# A nanobody against YfkN: side chains at the interface

The starting design was a 125-residue nanobody set against a loop-rich face of the trifunctional nucleotide phosphoesterase YfkN from Photobacterium damselae. All structures and outcomes here came from computation, and none was measured.

Target sequence, possibly a single domain: MGLDGMALGNHEFDLSNKKLNQFINSVNFPILAANVDVSQDLDLKDQKNLHPFRVFAFDGNKKTVVTDLNHLPKDKNLVAVFGLALDDMPNIAPHTGKVKFDNMVKSAQATVDYLQSKGVDNIIALTHIGNSVDLNLASKVNGIDLIVGGH

Starting nanobody: QVQLQESGGGLVQPGGSLRLSCAASGFTGSGYTMGWFRQAPGKEREFVAASISYLGTTNYADSVKGRFTISTDNAKNTVYLQMNSLNSGDTAVYYCAATDNPDYNLRSAEDYAYWGQGTQVTVSS

A model of the two together, with the target as the first chain:
Amino acid sequence: MGLDGMALGNHEFDLSNKKLNQFINSVNFPILAANVDVSQDLDLKDQKNLHPFRVFAFDGNKKTVVTDLNHLPKDKNLVAVFGLALDDMPNIAPHTGKVKFDNMVKSAQATVDYLQSKGVDNIIALTHIGNSVDLNLASKVNGIDLIVGGH
Amino acid sequence: QVQLQESGGGLVQPGGSLRLSCAASGFTGSGYTMGWFRQAPGKEREFVAASISYLGTTNYADSVKGRFTISTDNAKNTVYLQMNSLNSGDTAVYYCAATDNPDYNLRSAEDYAYWGQGTQVTVSS
Repeated sequence: MGLDGMALGNHEFDLSNKKLNQFINSVNFPILAANVDVSQDLDLKDQKNLHPFRVFAFDGNKKTVVTDLNHLPKDKNLVAVFGLALDDMPNIAPHTGKVKFDNMVKSAQATVDYLQSKGVDNIIALTHIGNSVDLNLASKVNGIDLIVGGH
Repeated sequence: QVQLQESGGGLVQPGGSLRLSCAASGFTGSGYTMGWFRQAPGKEREFVAASISYLGTTNYADSVKGRFTISTDNAKNTVYLQMNSLNSGDTAVYYCAATDNPDYNLRSAEDYAYWGQGTQVTVSS
């Protein structure tokens, strides 16, 4: 499966937001976080590789990013991927700066509802949170087809 | 076809207020990302404010923070810009922009796929 994307875990905030920004710039895959608002953080506010979600179109083994959700590609398998960070990140990571972490369940449900309203029904959540939090997310959010977790 | 139409521009005295509206049509669904940009004569287009409305995320240029408020009415597919305490530096053509596929930057014009025709705001003594 050619799904490219990374959610933010607590270790991404170990050093500094300046170092995190440099990391996000250095990778060739999107950093996905639907509940992470960087707009007030001087090091991250201009980041262009941090997205709430990505939509991919698959044509056999070929994957493309769908950038126009009003004109979905025909005859391709569409998959949306969104990321979540732990919403108590400021309590468990040393260097969150002015990054705001919104409620995971609320942000996940809002993102799923939005994607479904655009006609994208195959929806994957990426997390770096841990098994028990992933199971809780699955029980409380309707419309996630798969949760891909990690620690 | 996706179309954006601004309204609410006009002439206002310094310290006054205006409310801009941007009505969107042709989008599938609601809750899309909307932004406001402006361009004064002889200057480059600059970011004013934006919102990812389904998440409630907002971003403001430093020059307007505390004076301007972006808000949305998803039922009407309309975004508003409430502009208070206007001064001569706010004189510009204001453009509405939209995207279905945001990033958290929100400040970059090239990330917006759809644009309105603009509405003139003039602050004069």

Numbering runs sequentially along each chain, without an antibody scheme. CDR3 supplied much of the interface: its Y104 lay among target A33, V36, D37 and L50 through P52, while its D100 reached target L69, N70, Y114 and K118. From CDR2, Y54 rested on target F53 and the helix bearing A110, T111 and Y114. CDR1 met the target at N70 and K118. Each mutant was built on the best design so far, the baseline, and compared with it.

## CDR3 and the target's loops

The mutant combining F27→W, N101→D and P102→R fell far short of the baseline in predicted binding. Binder F27 had leaned on target N70, P102 on target F53, and N101 on target T67, with a hydrogen bond to the V66 backbone. The mutant could not be placed reliably. Trading a compact proline for a long cation beside an aromatic ring may have hurt, but the changes were not separated.

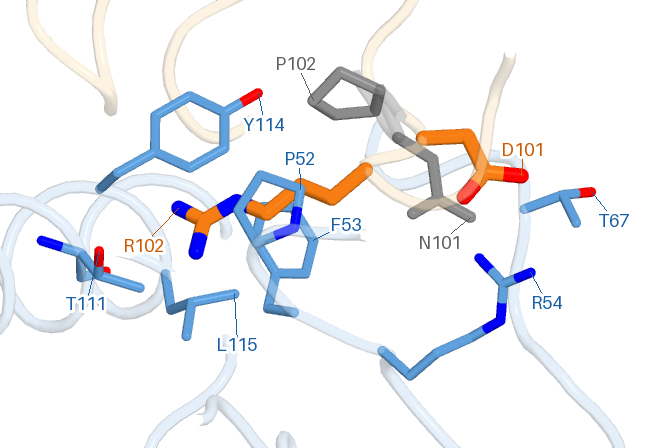
P102→R and N101→D overlaid on the baseline pose near target F53 and T67, with old side chains gray, new ones orange and target residues blue. These views use one predicted model apiece and draw its polar contacts as dashes; the description keeps to bonds found in a majority of the models.

Together, N101→D, Y104→H and N105→H greatly weakened the modelled interaction. Binder Y104 had hydrogen-bonded to the target backbone at A33, A34 and L50, and N105 at D46. Histidines might have missed those partners, though no dependable pose emerged to show it.

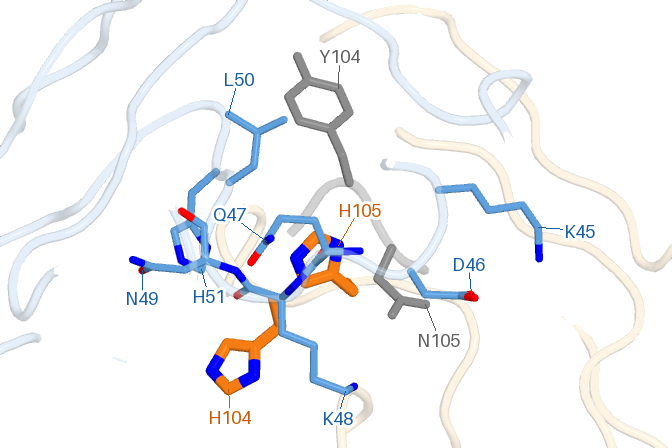
Y104→H and N105→H overlaid on the baseline pose beside target K45 through H51.

As for D111→G, the nanobody was predicted to bind far more loosely. Glycine removed the carboxylate that had paired with target K48, and the docking became uncertain. Either the lost salt bridge or a floppier CDR3 could have been responsible.

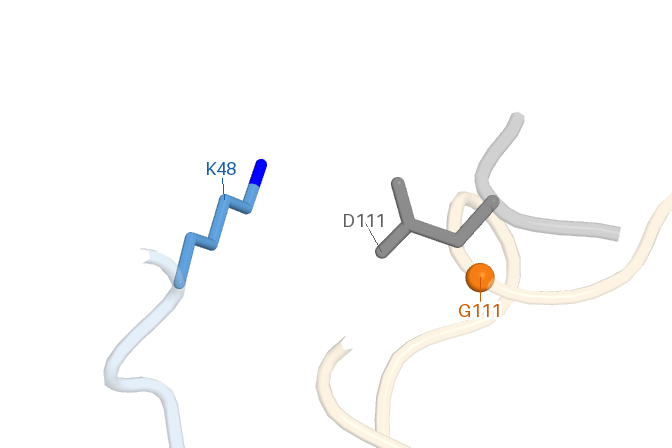
D111→G beside target K48.

## Around the target helix

With G29→R, D100→L and S108→D, computed binding trailed the baseline badly, and no convincing pose remained. Binder G29 had only grazed target S117, but D100 had hydrogen-bonded to target N70 and paired with K118, which a leucine side chain cannot do. Binder S108 had hydrogen-bonded to target K48. Any of the changes could have contributed.

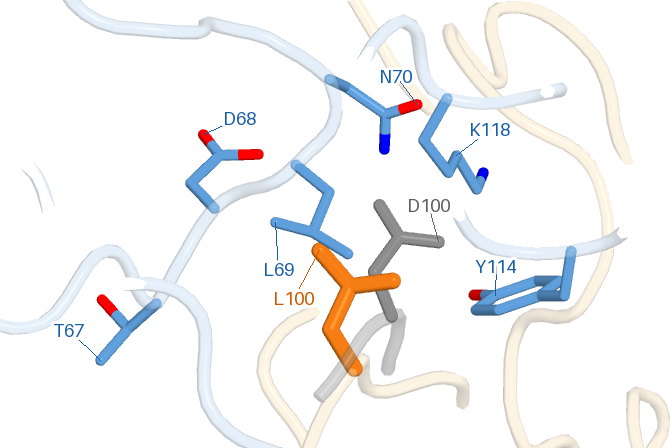
D100→L overlaid on the baseline pose among target L69, N70, Y114 and K118.

The effect of Y54→F, D103→L and S108→F was a much weaker predicted interaction, with no trustworthy placement. Position 54 kept the ring that had lain on the helix, whereas binder D103, against target H51, and S108, bonded to target K48, both turned hydrophobic. Those polar surroundings plausibly suited the replacements poorly.

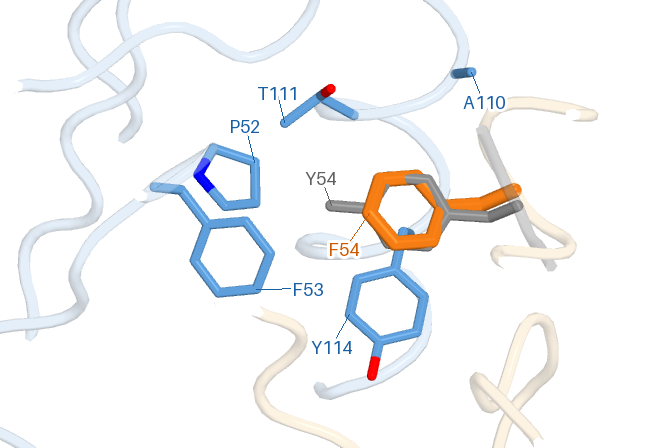
Y54→F near target F53, A110, T111 and Y114.

For G31→Y, the prediction was much looser binding. The binder's glycine had just brushed target Y114, and there may have been no room for a ring, although the mutant's position was too uncertain to tell. The starting design remained the baseline.

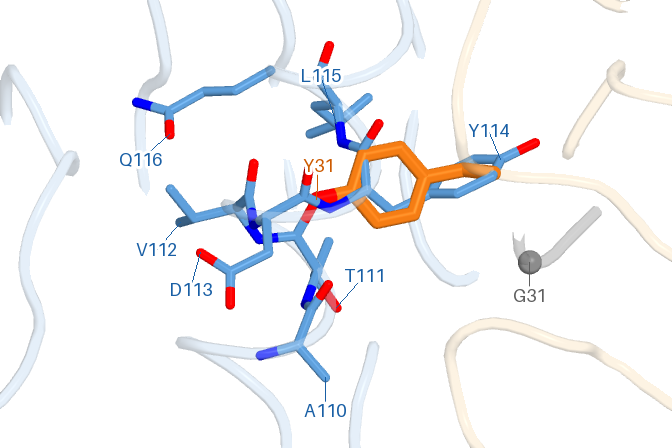
G31→Y overlaid on the baseline pose beside target A110 through Q116.

## CDR2 and the neighbouring CDR3 contacts

The T57→R mutant outperformed the baseline in predicted binding. Threonine had simply rested against target D37. Arginine kept that contact, hydrogen-bonded to the backbone of target A34 and V36, and formed a salt bridge with target D102. Its reach, charge and hydrogen-bond donors apparently outweighed losses elsewhere, including the bonds from binder D100 to target Y114 and from binder N101 to target V66. R57 was carried forward.

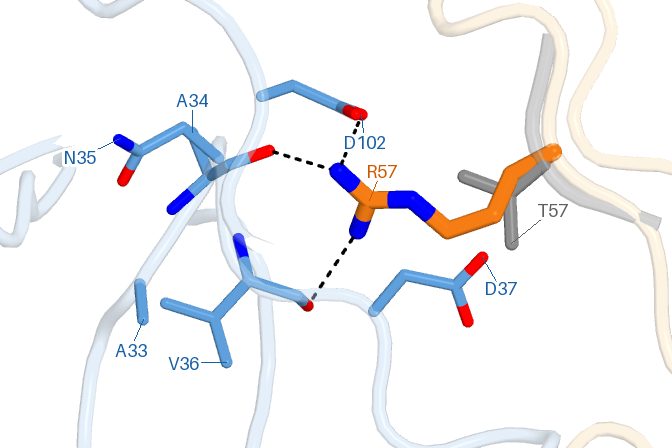
T57→R among target A34, V36, D37 and D102.

Adding G29→L, T58→Q and D103→E weakened the computed interaction. Binder L29 found no lasting partner, and Q58 only skimmed target S39. In the new baseline, binder D103 had formed a salt bridge with target R54; the longer glutamate hydrogen-bonded to target H51 instead. Binder T28 and D100 also lost contacts, so the cost may have been spread across the interface.

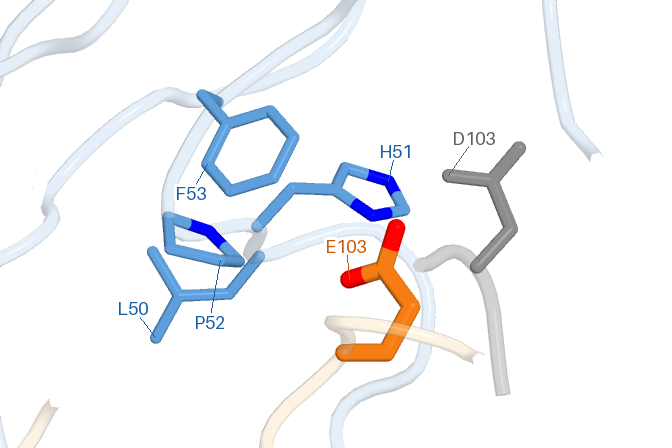
D103→E near target H51 and P52, with the old binder overlaid on the new pose.

With Y54→F alone, the nanobody was expected to bind about as tightly as the baseline. The ring stayed on target T111 and Y114 and exchanged A110 for F53, suggesting that the hydroxyl mattered little. The baseline was unchanged.

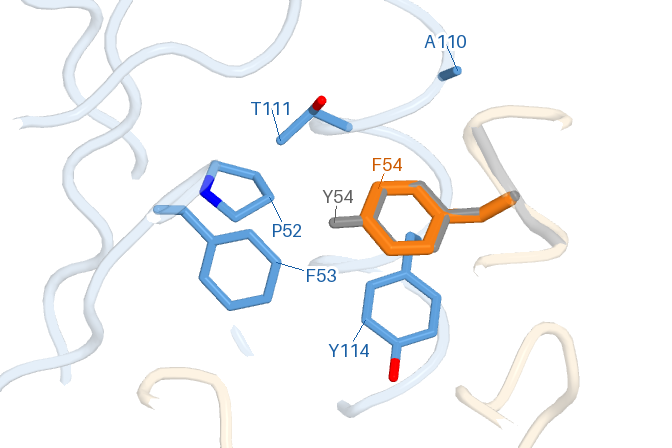
Y54→F with target F53, A110, T111 and Y114.

The G29→S, N101→S and P102→L mutant heavily underperformed the baseline in modelled binding. Neither serine held a steady contact, and positions 101 and 102 both let go of target T67, though L102 still met target F53 and L69. Binder T28 and D100 again lost contacts. Proline may have been holding CDR3 in shape, but its part was not isolated.

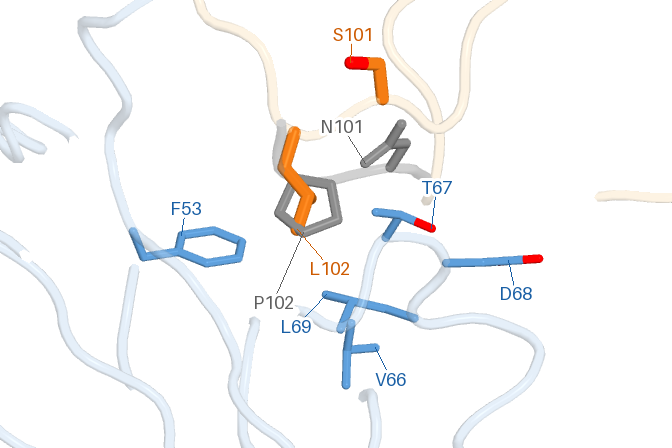
P102→L and N101→S near target F53, T67 and L69.

Changing the binder by Y54→N, D103→L and Y114→Q sharply weakened the predicted interaction and left no credible pose. The ring against the target helix was gone, as was the charge paired with target R54. The binder's own Y114 had made only glancing contact with target N70 and H71. Lost aromatic packing was one reasonable suspect.

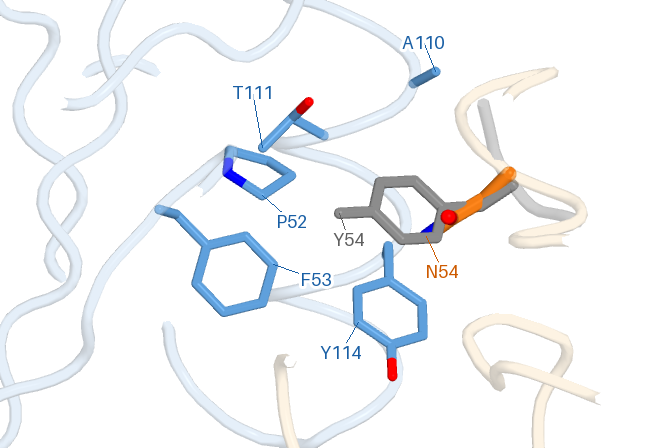
Y54→N overlaid on the baseline pose near target F53, T111 and Y114.

## Beside target L50 and T67

For Y54→F, D103→S and Y104→S together, the prediction was tighter binding, and all three entered the baseline. Binder Y104, well surrounded at the start, had merely grazed target H51 in the R57 design. Serine settled against target L50 and hydrogen-bonded to its backbone, while binder F54 covered target F53 and the helix. Binder S103 gave up the bridge to target R54. Elsewhere, binder D100 lost its bridge to target K118 but regained its bond to target Y114, and binder Y114 bonded to target D68. Smaller side chains may have let CDR3 seat better.

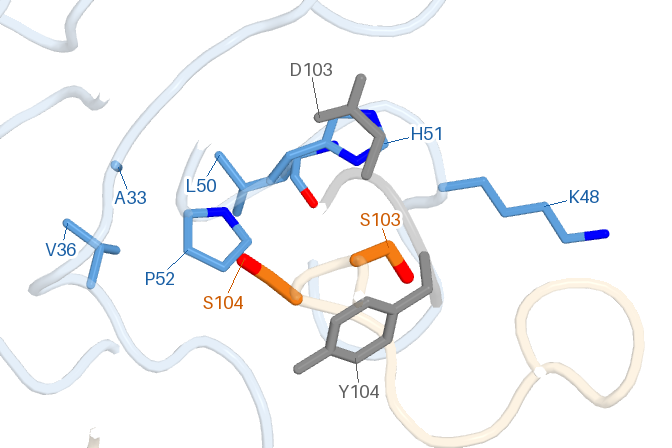
Y104→S and D103→S near target K48, L50 and H51, with the old binder overlaid on the new pose.

The S104→Y reversion underperformed this baseline in computed binding. Tyrosine kept the backbone pairing with target L50, added packing on A33, H51 and P52, and bonded to the backbone of A33 and A34. Serine's own bond to target L50 went, as did binder L55's contact with target S107. The richer contacts did not explain the result, but this single change supported keeping serine.

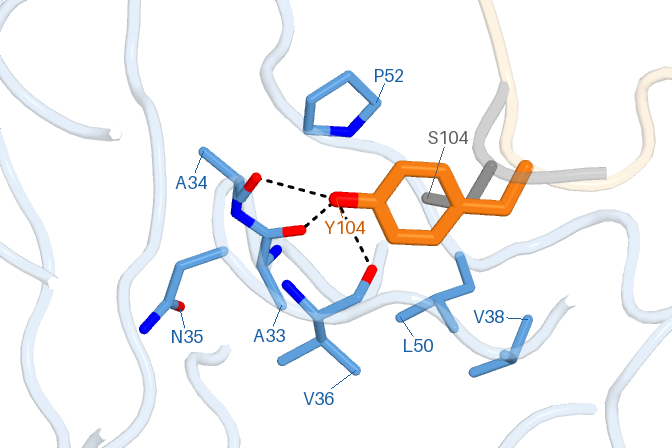
S104→Y among target A33, A34, L50 and P52.

N101→L left the predicted interaction essentially alone and was not kept. Asparagine had touched target T67, and leucine also reached target F53 and L69. The site seemed to accept a hydrophobic side chain without rewarding it.

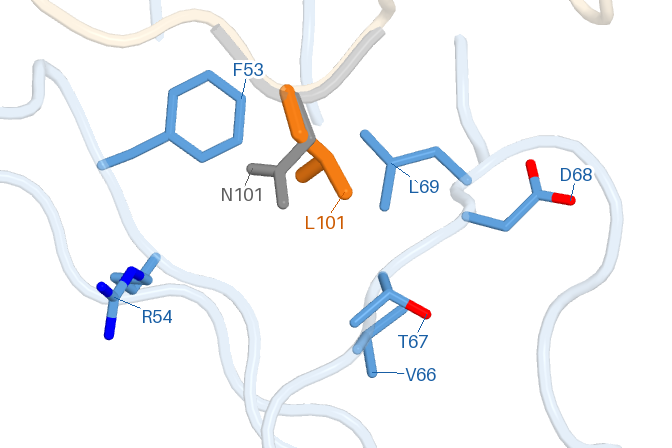
N101→L beside target F53, T67 and L69.

## The CDR2 turn and its surroundings

As for L55→Y, T58→N and S104→L, modelled binding was far looser, with no reliable pose. Binder L55 had fitted against target P52 and S107, while T58 had scarcely reached target S39. Leucine at 104 could not reproduce serine's side-chain bond to target L50, and extra bulk at 55 or 104 may have crowded the interface.

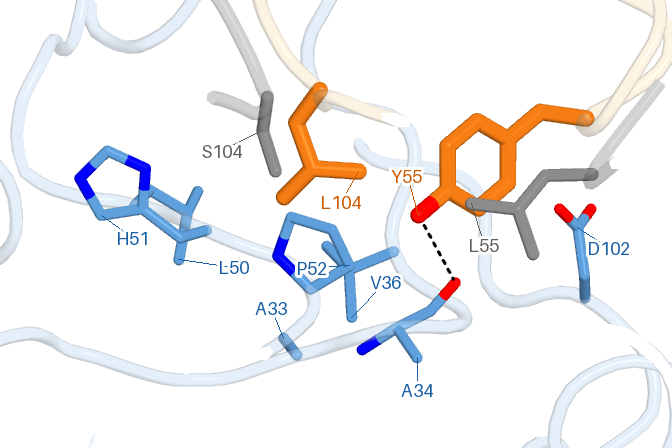
S104→L and L55→Y near target A33, L50, P52 and D102.

The G56→D mutant roughly matched the baseline in predicted binding and was not adopted. Neither residue made a persistent target contact, which probably explained the indifference.

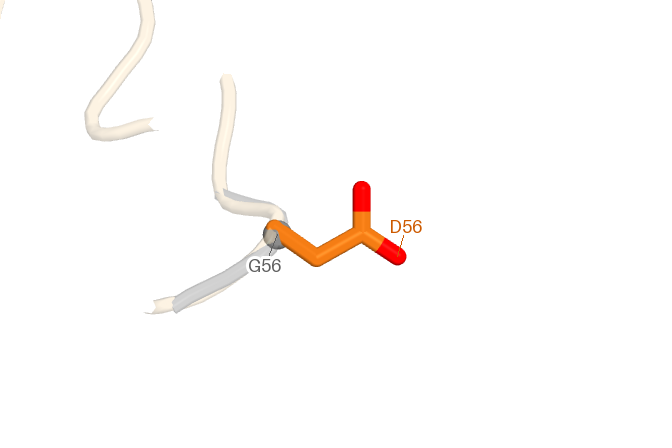
G56→D, with no target residue near enough to be drawn.

## What this surface asks of a binder

The best design carried Y54→F, T57→R, D103→S and Y104→S. Its predicted binding was far better than that of the start, with moderate confidence in the modelled interface.

Final nanobody: QVQLQESGGGLVQPGGSLRLSCAASGFTGSGYTMGWFRQAPGKEREFVAASISFLGRTNYADSVKGRFTISTDNAKNTVYLQMNSLNSGDTAVYYCAATDNPSSNLRSAEDYAYWGQGTQVTVSS

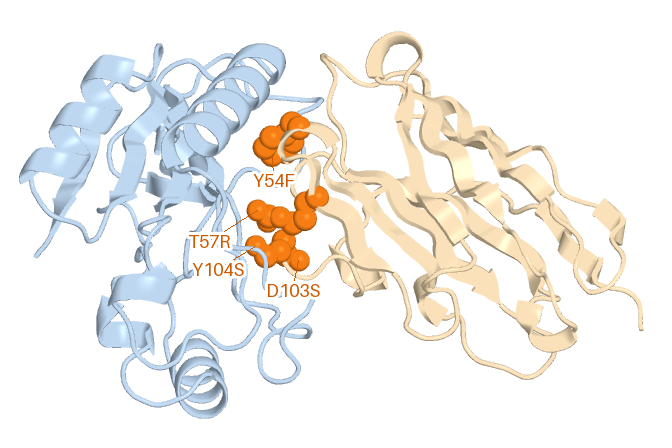
The final complex, with the target pale blue, the binder pale orange and side chains differing from the start as orange spheres.

The predictions most directly favored arginine at binder position 57, reaching target D102 and the nearby backbone, and small, polar serine over tyrosine at 104, against target L50. They accepted either phenylalanine or tyrosine at 54 on the target helix, and tolerated leucine at 101 and aspartate at 56. Serine at 103 was never tested alone.

They also favored retaining binder L55 against target P52, D100 for hydrogen bonds around target N70, and P102 against target F53, though that evidence came from combined changes. The clearest things to avoid were a bulky ring at binder position 31 and glycine in place of D111, even though binder E110 had become the partner of target K48 in the final model. Overall, the predictions favored well-placed polar groups along the target's loop backbones, and extra packing alone brought no gain.